A phenylalanine on a β-strand, flanked by leucine and isoleucine side chains and bordered by charged loops, marked the binding site on the target, a bacterial CYTH domain-containing protein. Its partner was a helical minibinder of 93 residues. Every structure and every effect on binding described here was computed, and none was measured.

Target sequence: MEIEKKFTIKTLPDKLEQYNKKKIEQGYLSTNPIVRIRKSNEDYILTYKSKFGLPEQAGKDLCVNNEVELPLTKEAYEHLREKVDNNLIRKTRYLIPLESNLTAELDIFEGRLKGLFFAEVEFTDEESAKDFNKPDWFDEDVSADKRYGNSYLSKIESLDELR

Starting binder sequence: MKELIRVISKVESVKGRYKNPDAKKYAQLAIDAGEKHKAAVGNLGEMLSQIFKVLMVMTELIEFKLTNPEAAELFKIGNELLKAMHDLKRASQ

In silico complex, binder last:
Amino acid sequence: MEIEKKFTIKTLPDKLEQYNKKKIEQGYLSTNPIVRIRKSNEDYILTYKSKFGLPEQAGKDLCVNNEVELPLTKEAYEHLREKVDNNLIRKTRYLIPLESNLTAELDIFEGRLKGLFFAEVEFTDEESAKDFNKPDWFDEDVSADKRYGNSYLSKIESLDELR
Amino acid sequence: MKELIRVISKVESVKGRYKNPDAKKYAQLAIDAGEKHKAAVGNLGEMLSQIFKVLMVMTELIEFKLTNPEAAELFKIGNELLKAMHDLKRASQ
């Protein structure tokens, strides 16, 4: 089960270059449920996400899903990439340690989405998510805003559709 | 508003000392975005657009600052600028 929060960005951390980063390409074979393929550096991943069988989350500030990740070979990734429904997304993700053994995943989008920035934090349970104190470089919590979801972002042609 | 004016002036001051053409270019882009942000009070969309322009400049500096001290200085001041721009945006809502 995946529990996460998503935030817009106020500033960039001073020593961003010291953190691990991932060059990400991804696309969607389905957006309901989510079936996503991703190249993360040299790792190739298929991800399933759905809310099937989970309680309704209307009015909550959390994103909770069933999530399964499976490895792909490079050849399988390349085959499936030709079958994605919408636009591929390219971004660079920095992995930034936070307090309480949490990690911020700072996404800097590229290509048609250049100018989009947000951070995600994944939690082990709902209580730790509710107790989370954001660092000063985070701005607004946009977890409930579907326009900041990667599946939606794959469907738009430019950031003008988001603004 | 006073803090944003102060930080824009700080960027102008350091730009005046810069010798690297790319560092000068990035400093000017940050100044322009800061000035347009200041002029855009009351227009949330335009204010957000100028914040994103400074963030884009900052991303160009992530690697550049590793080999250029002017870029490193600009990165630190760029974060000051972003903070001042956000504060003005919130005060104007």

The binder's third helix lay across that phenylalanine, F117, and the target's L12, L16 and I108. Its fourth helix followed the target loop from K10 to D14. Each candidate carried one substitution and was compared with the parent sequence, the best design up to that point.

H to N at position 86, in the fourth helix, was predicted to bind far worse than the parent sequence. H86 had rested against the target's K10 and hydrogen-bonded to its backbone, whereas the candidate could not be placed reliably on the target. Asparagine can also form hydrogen bonds, but it may have lacked the reach and packing surface of the ring.

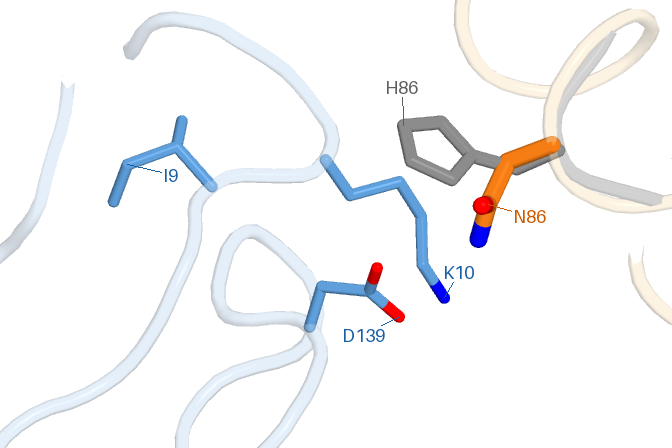
H to N at position 86, laid onto the parent's pose, with the old side chain in gray, the new one in orange and target residues I9, K10 and D139 in blue. Each close-up shows one of several predicted models, with close polar atoms joined by dashes; the discussion ignores those that don't recur across predictions.

With N to H at position 79, also in the fourth helix, the modelled complex was much looser. N79 had touched the target's T11 and hydrogen-bonded to the backbone of L12. No dependable arrangement emerged for the candidate, which suggested that a ring fitted poorly where a small amide had approached the main chain.

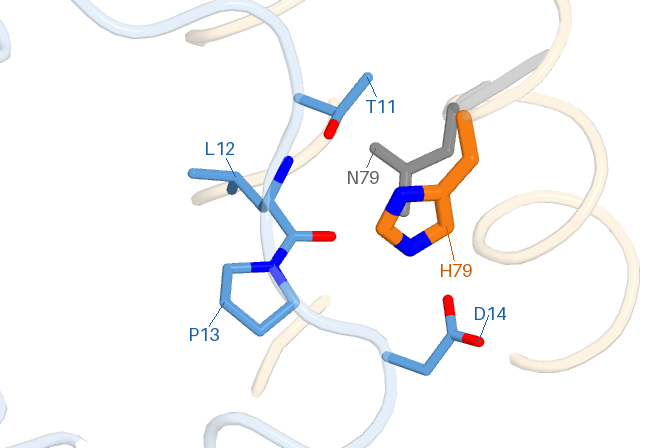
N to H at position 79, laid onto the parent's pose beside target residues T11 to D14.

The candidate bearing N to Q at position 79 was expected to bind far less strongly than the parent sequence. Glutamine kept the amide chemistry that had engaged the target's L12 backbone, yet the binder's placement became uncertain. The extra methylene group was the likely difficulty.

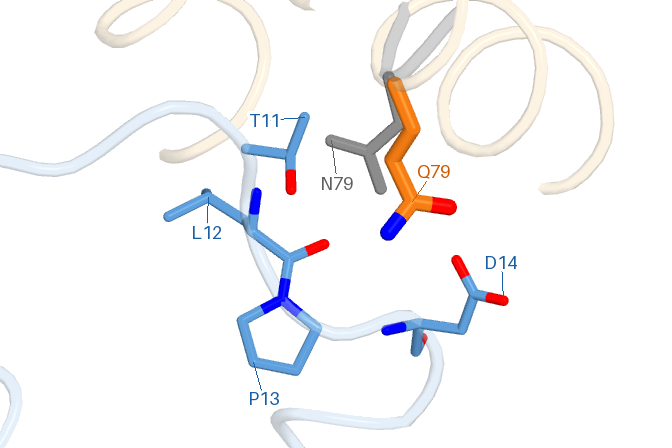
N to Q at position 79, superimposed on the parent's pose near target residues T11 to D14.

E to D at position 60, in the third helix, was predicted to strengthen binding. E60 had only grazed the target's K114, while D60 formed a salt bridge with it. Nearby, the binder's L55 and T59 gained contact with the target's G115 and K114, respectively, although its L82 lost contact with the target's T11. The shorter side chain probably held the same negative charge in a better place for the lysine. This candidate became the parent sequence.

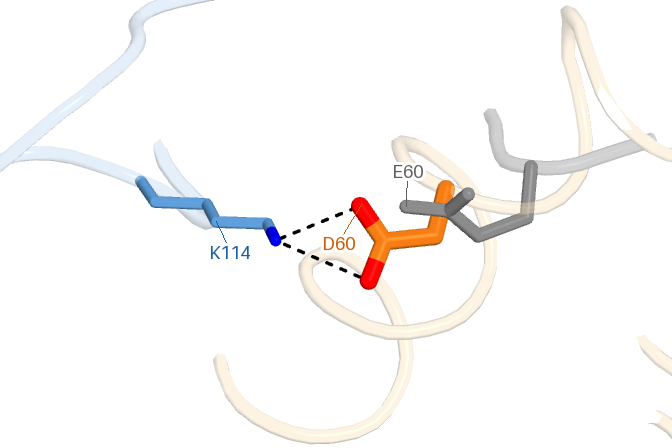
E to D at position 60, shown with the target's K114.

On this new parent, N to Q at position 79 appeared to lower the predicted affinity. This time the contacts could be read: Q79 kept the hydrogen bond to the target's L12 backbone and added one to D14, but gave up asparagine's packing against T11 and L12. Contacts along the third helix also shifted, with M56 gaining the target's F117, for example, while F52 lost the target's L159. The longer amide may have nudged the binder out of register, at a cost that the added hydrogen bond did not repay.

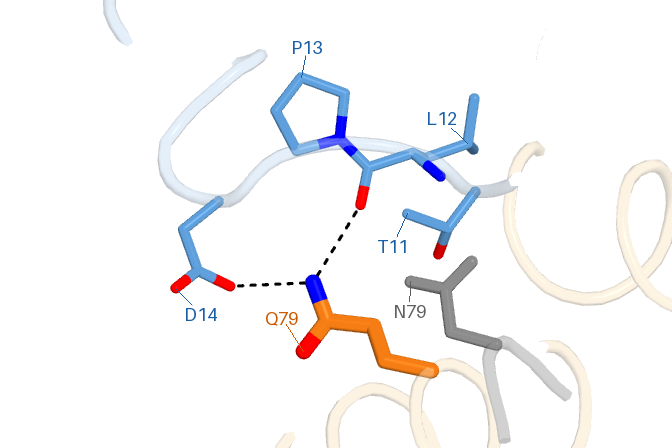
N to Q at position 79, with target residues T11, L12, P13 and D14.

For H to N at position 86, now alongside D60, predicted binding was sharply down. In this parent, H86 lay against the target's K10 and hydrogen-bonded to both D139 and the backbone of I9. The candidate again had no well-defined position on the target. An imidazole ring, with its two nitrogens, could plausibly span a gap between loops that asparagine could not.

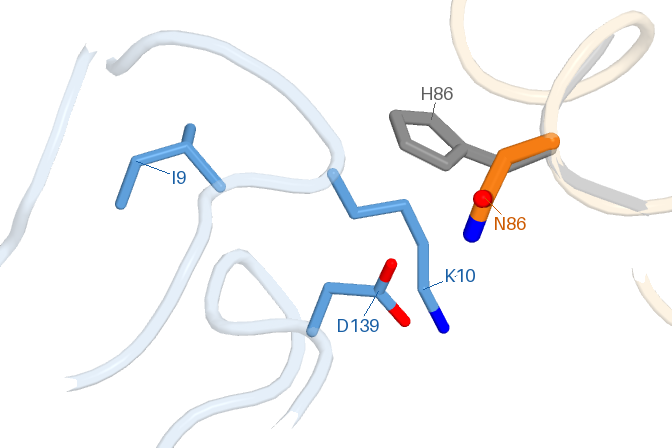
H to N at position 86, laid onto the parent's pose among the target's I9, K10 and D139.

K to Q at position 76, in the fourth helix, fared far worse in the prediction than the parent sequence. K76 had made only glancing contact with the target's D14, and the candidate yielded no trustworthy complex. Losing a positive charge near that aspartate may have mattered, but the contacts did not explain so large an effect.

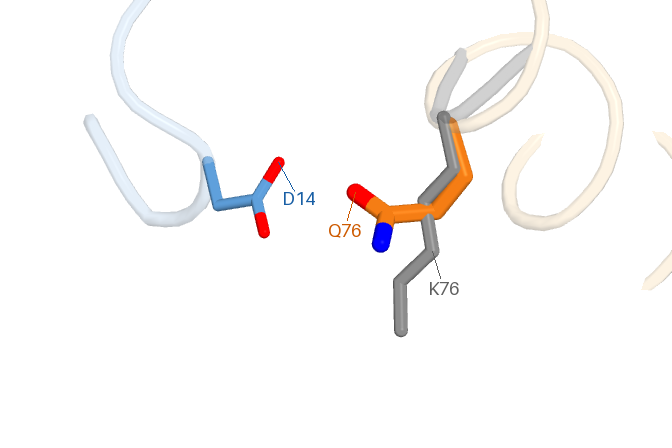
K to Q at position 76, superimposed on the parent's pose next to the target's D14.

The complex with K to W at position 83 was predicted to be far looser than the parent's. K83, on the fourth helix, had merely brushed the target's K10 and T11, and with tryptophan the binder's location was unresolved. A bulky, rigid indole may have been hard to accommodate beside this loop, however little the lysine had touched it.

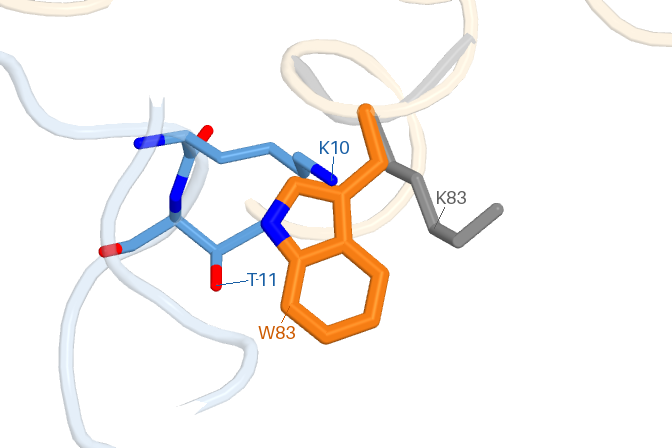
K to W at position 83, laid onto the parent's pose by the target's K10 and T11.

The candidate with N to R at position 79 was computed to bind much less strongly. No reliable structure showed what replaced asparagine's packing against the target's T11 and L12, or its backbone hydrogen bond. Histidine, glutamine and arginine differ in chemistry, but all are larger than asparagine, so size seemed the common problem.

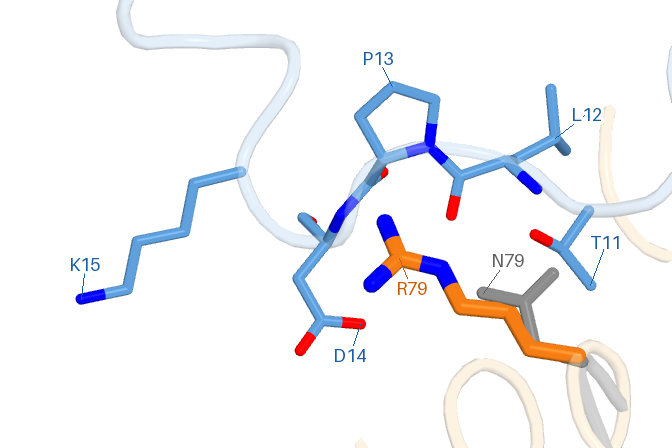
N to R at position 79, overlaid on the parent's pose along target residues T11 to K15.

M to Y at position 56, in the third helix, was predicted to strengthen binding. Tyrosine lay against the target's K114, as methionine had. Elsewhere, the binder's F52 gained contact with the target's L162, and its K83 settled against the target's K10. A flat ring can offer a broad surface to the aliphatic stem of a lysine, which may have steadied the interface without any change of partner. The substitution was carried forward with D60.

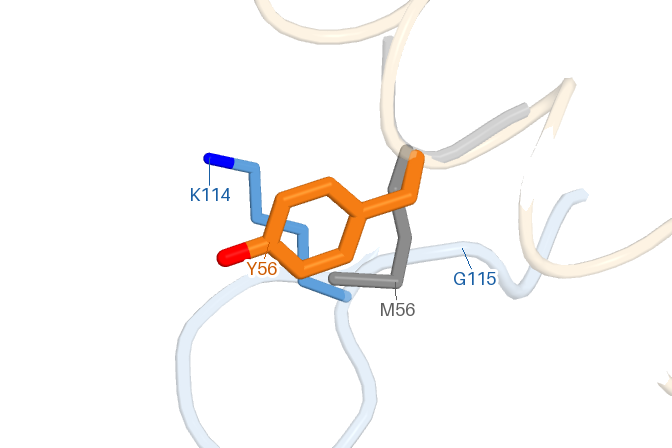
M to Y at position 56, shown with the target's K114 and G115.

E to W at position 46 appeared to leave the modelled affinity far lower. E46, early in the third helix, had formed a salt bridge with the target's R163, and the candidate could not be positioned with any certainty. The substitution removed a complementary charge and added bulk, and either could have been responsible.

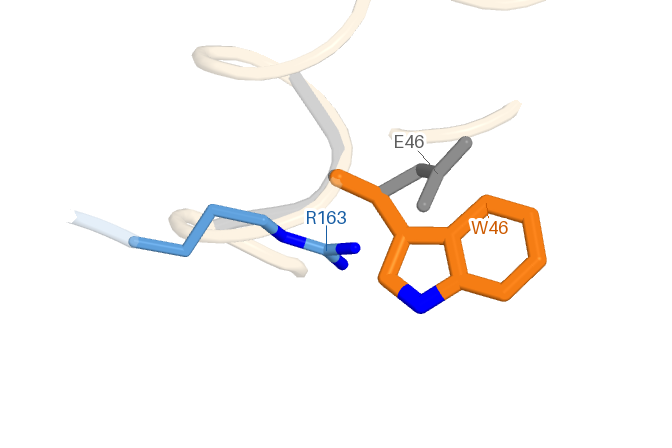
E to W at position 46, laid onto the parent's pose beside the target's R163.

For K to R at position 83, predicted binding was essentially flat. Arginine kept lysine's contact with the target's K10, added packing against T11 and formed a salt bridge with D136, but it also brought its positive charge close to K10. Attraction and repulsion may have cancelled. The position evidently accepted another flexible cation more readily than tryptophan, and the parent sequence retained K83.

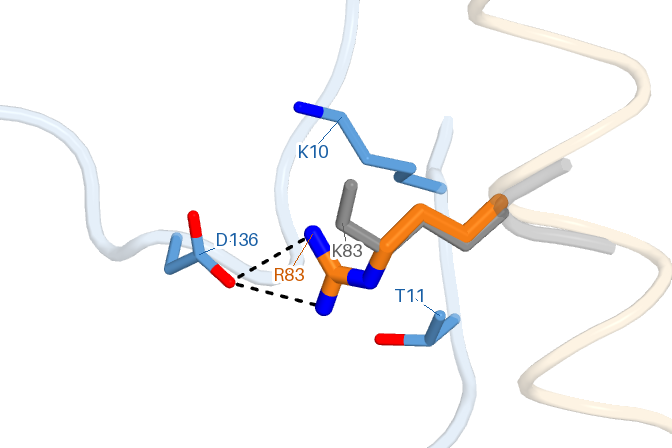
K to R at position 83, with target residues K10, T11 and D136.

L to N at position 55, in the third helix, was predicted to bind far better than the parent sequence. Leucine had rested against the target's G115 and F117. Asparagine preserved that packing and added a hydrogen bond to the G115 backbone. Farther along the helix, T59 gained contact with the target's I108, and I62 with the target's L12 and I108. Although the site looked suited to a hydrophobic residue, glycine leaves its main chain accessible, and a small amide could plausibly satisfy it while letting the helix sit closer. N55 joined the parent sequence.

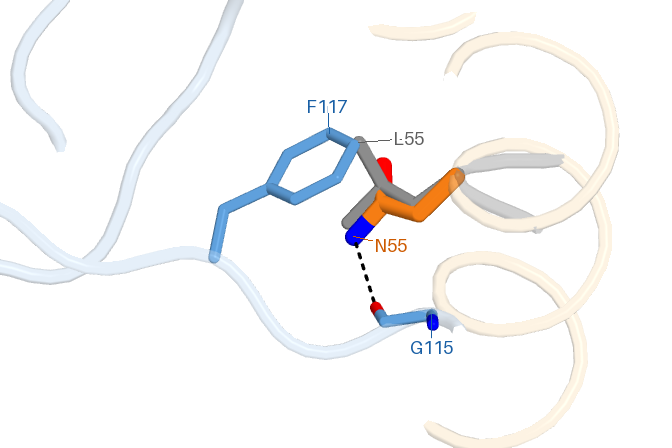
L to N at position 55, shown with the target's G115 and F117.

With R to G at position 90, the modelled complex was about as tight as the parent's. R90, near the end of the fourth helix, had formed a salt bridge with the target's D139 while lying close to the positive charges of K10 and K134. Glycine made no persistent contact, so the arginine's favorable and unfavorable interactions had perhaps been nearly balanced. The substitution was not kept.

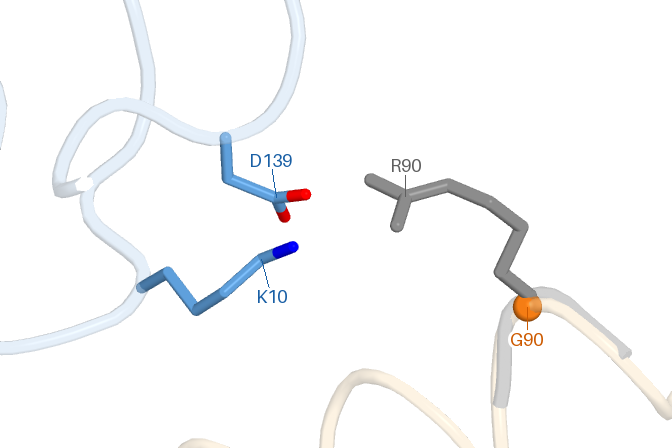
R to G at position 90, with the target's K10 and D139.

The candidate bearing K to R at position 65 was expected to bind about as strongly as the parent sequence. From the third helix, arginine reproduced lysine's hydrogen bond to the target's D14 backbone and its salt bridge with E17, although the binder's F75 lost contact with D14. Either cation apparently served, and K65 stayed.

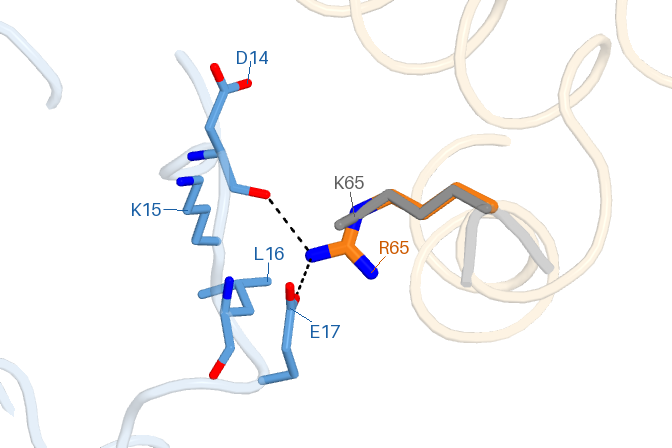
K to R at position 65, beside target residues D14 to E17.

The best design combined E to D at position 60, M to Y at position 56 and L to N at position 55. It was predicted to bind far better than the starting binder, and its interface was modelled with confidence.

Final binder sequence: MKELIRVISKVESVKGRYKNPDAKKYAQLAIDAGEKHKAAVGNLGEMLSQIFKVNYVMTDLIEFKLTNPEAAELFKIGNELLKAMHDLKRASQ

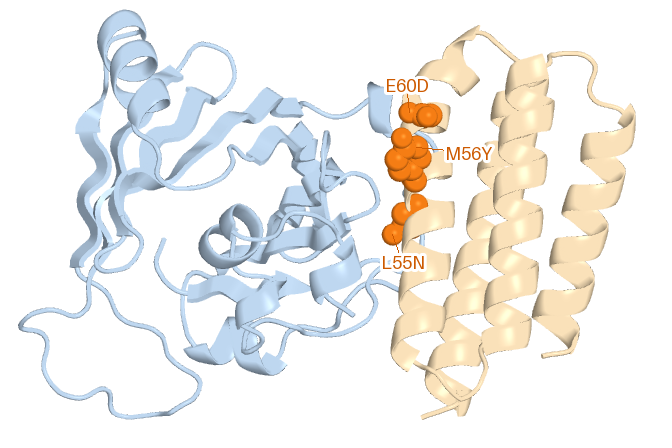
The whole final complex, with the target in pale blue, the binder in pale orange and the side chains that differ from the start as orange spheres.

Taken together, the predictions favored a binder that covered the target's hydrophobic patch and hydrogen-bonded to the loop backbones around it. On the third helix, this meant a small amide at position 55 for the target's G115, with an aromatic ring at 56 and a short acid at 60 for its K114. An acid at 46 suited the target's R163, and either lysine or arginine at 65 suited its E17. The binder's F52, T59, I62 and F75 supplied packing, though none was varied.

On the fourth helix, the predictions favored asparagine at 79 and histidine at 86 against the target's main chain from I9 to L12, together with lysine at 76 and a flexible cation at 83. Salt bridges made close to like charges, as at 83 and 90, brought little computed benefit. The substitutions to avoid were larger side chains at 79, a neutral amide at 76 or 86, and tryptophan in place of the charged residues at 46 and 83.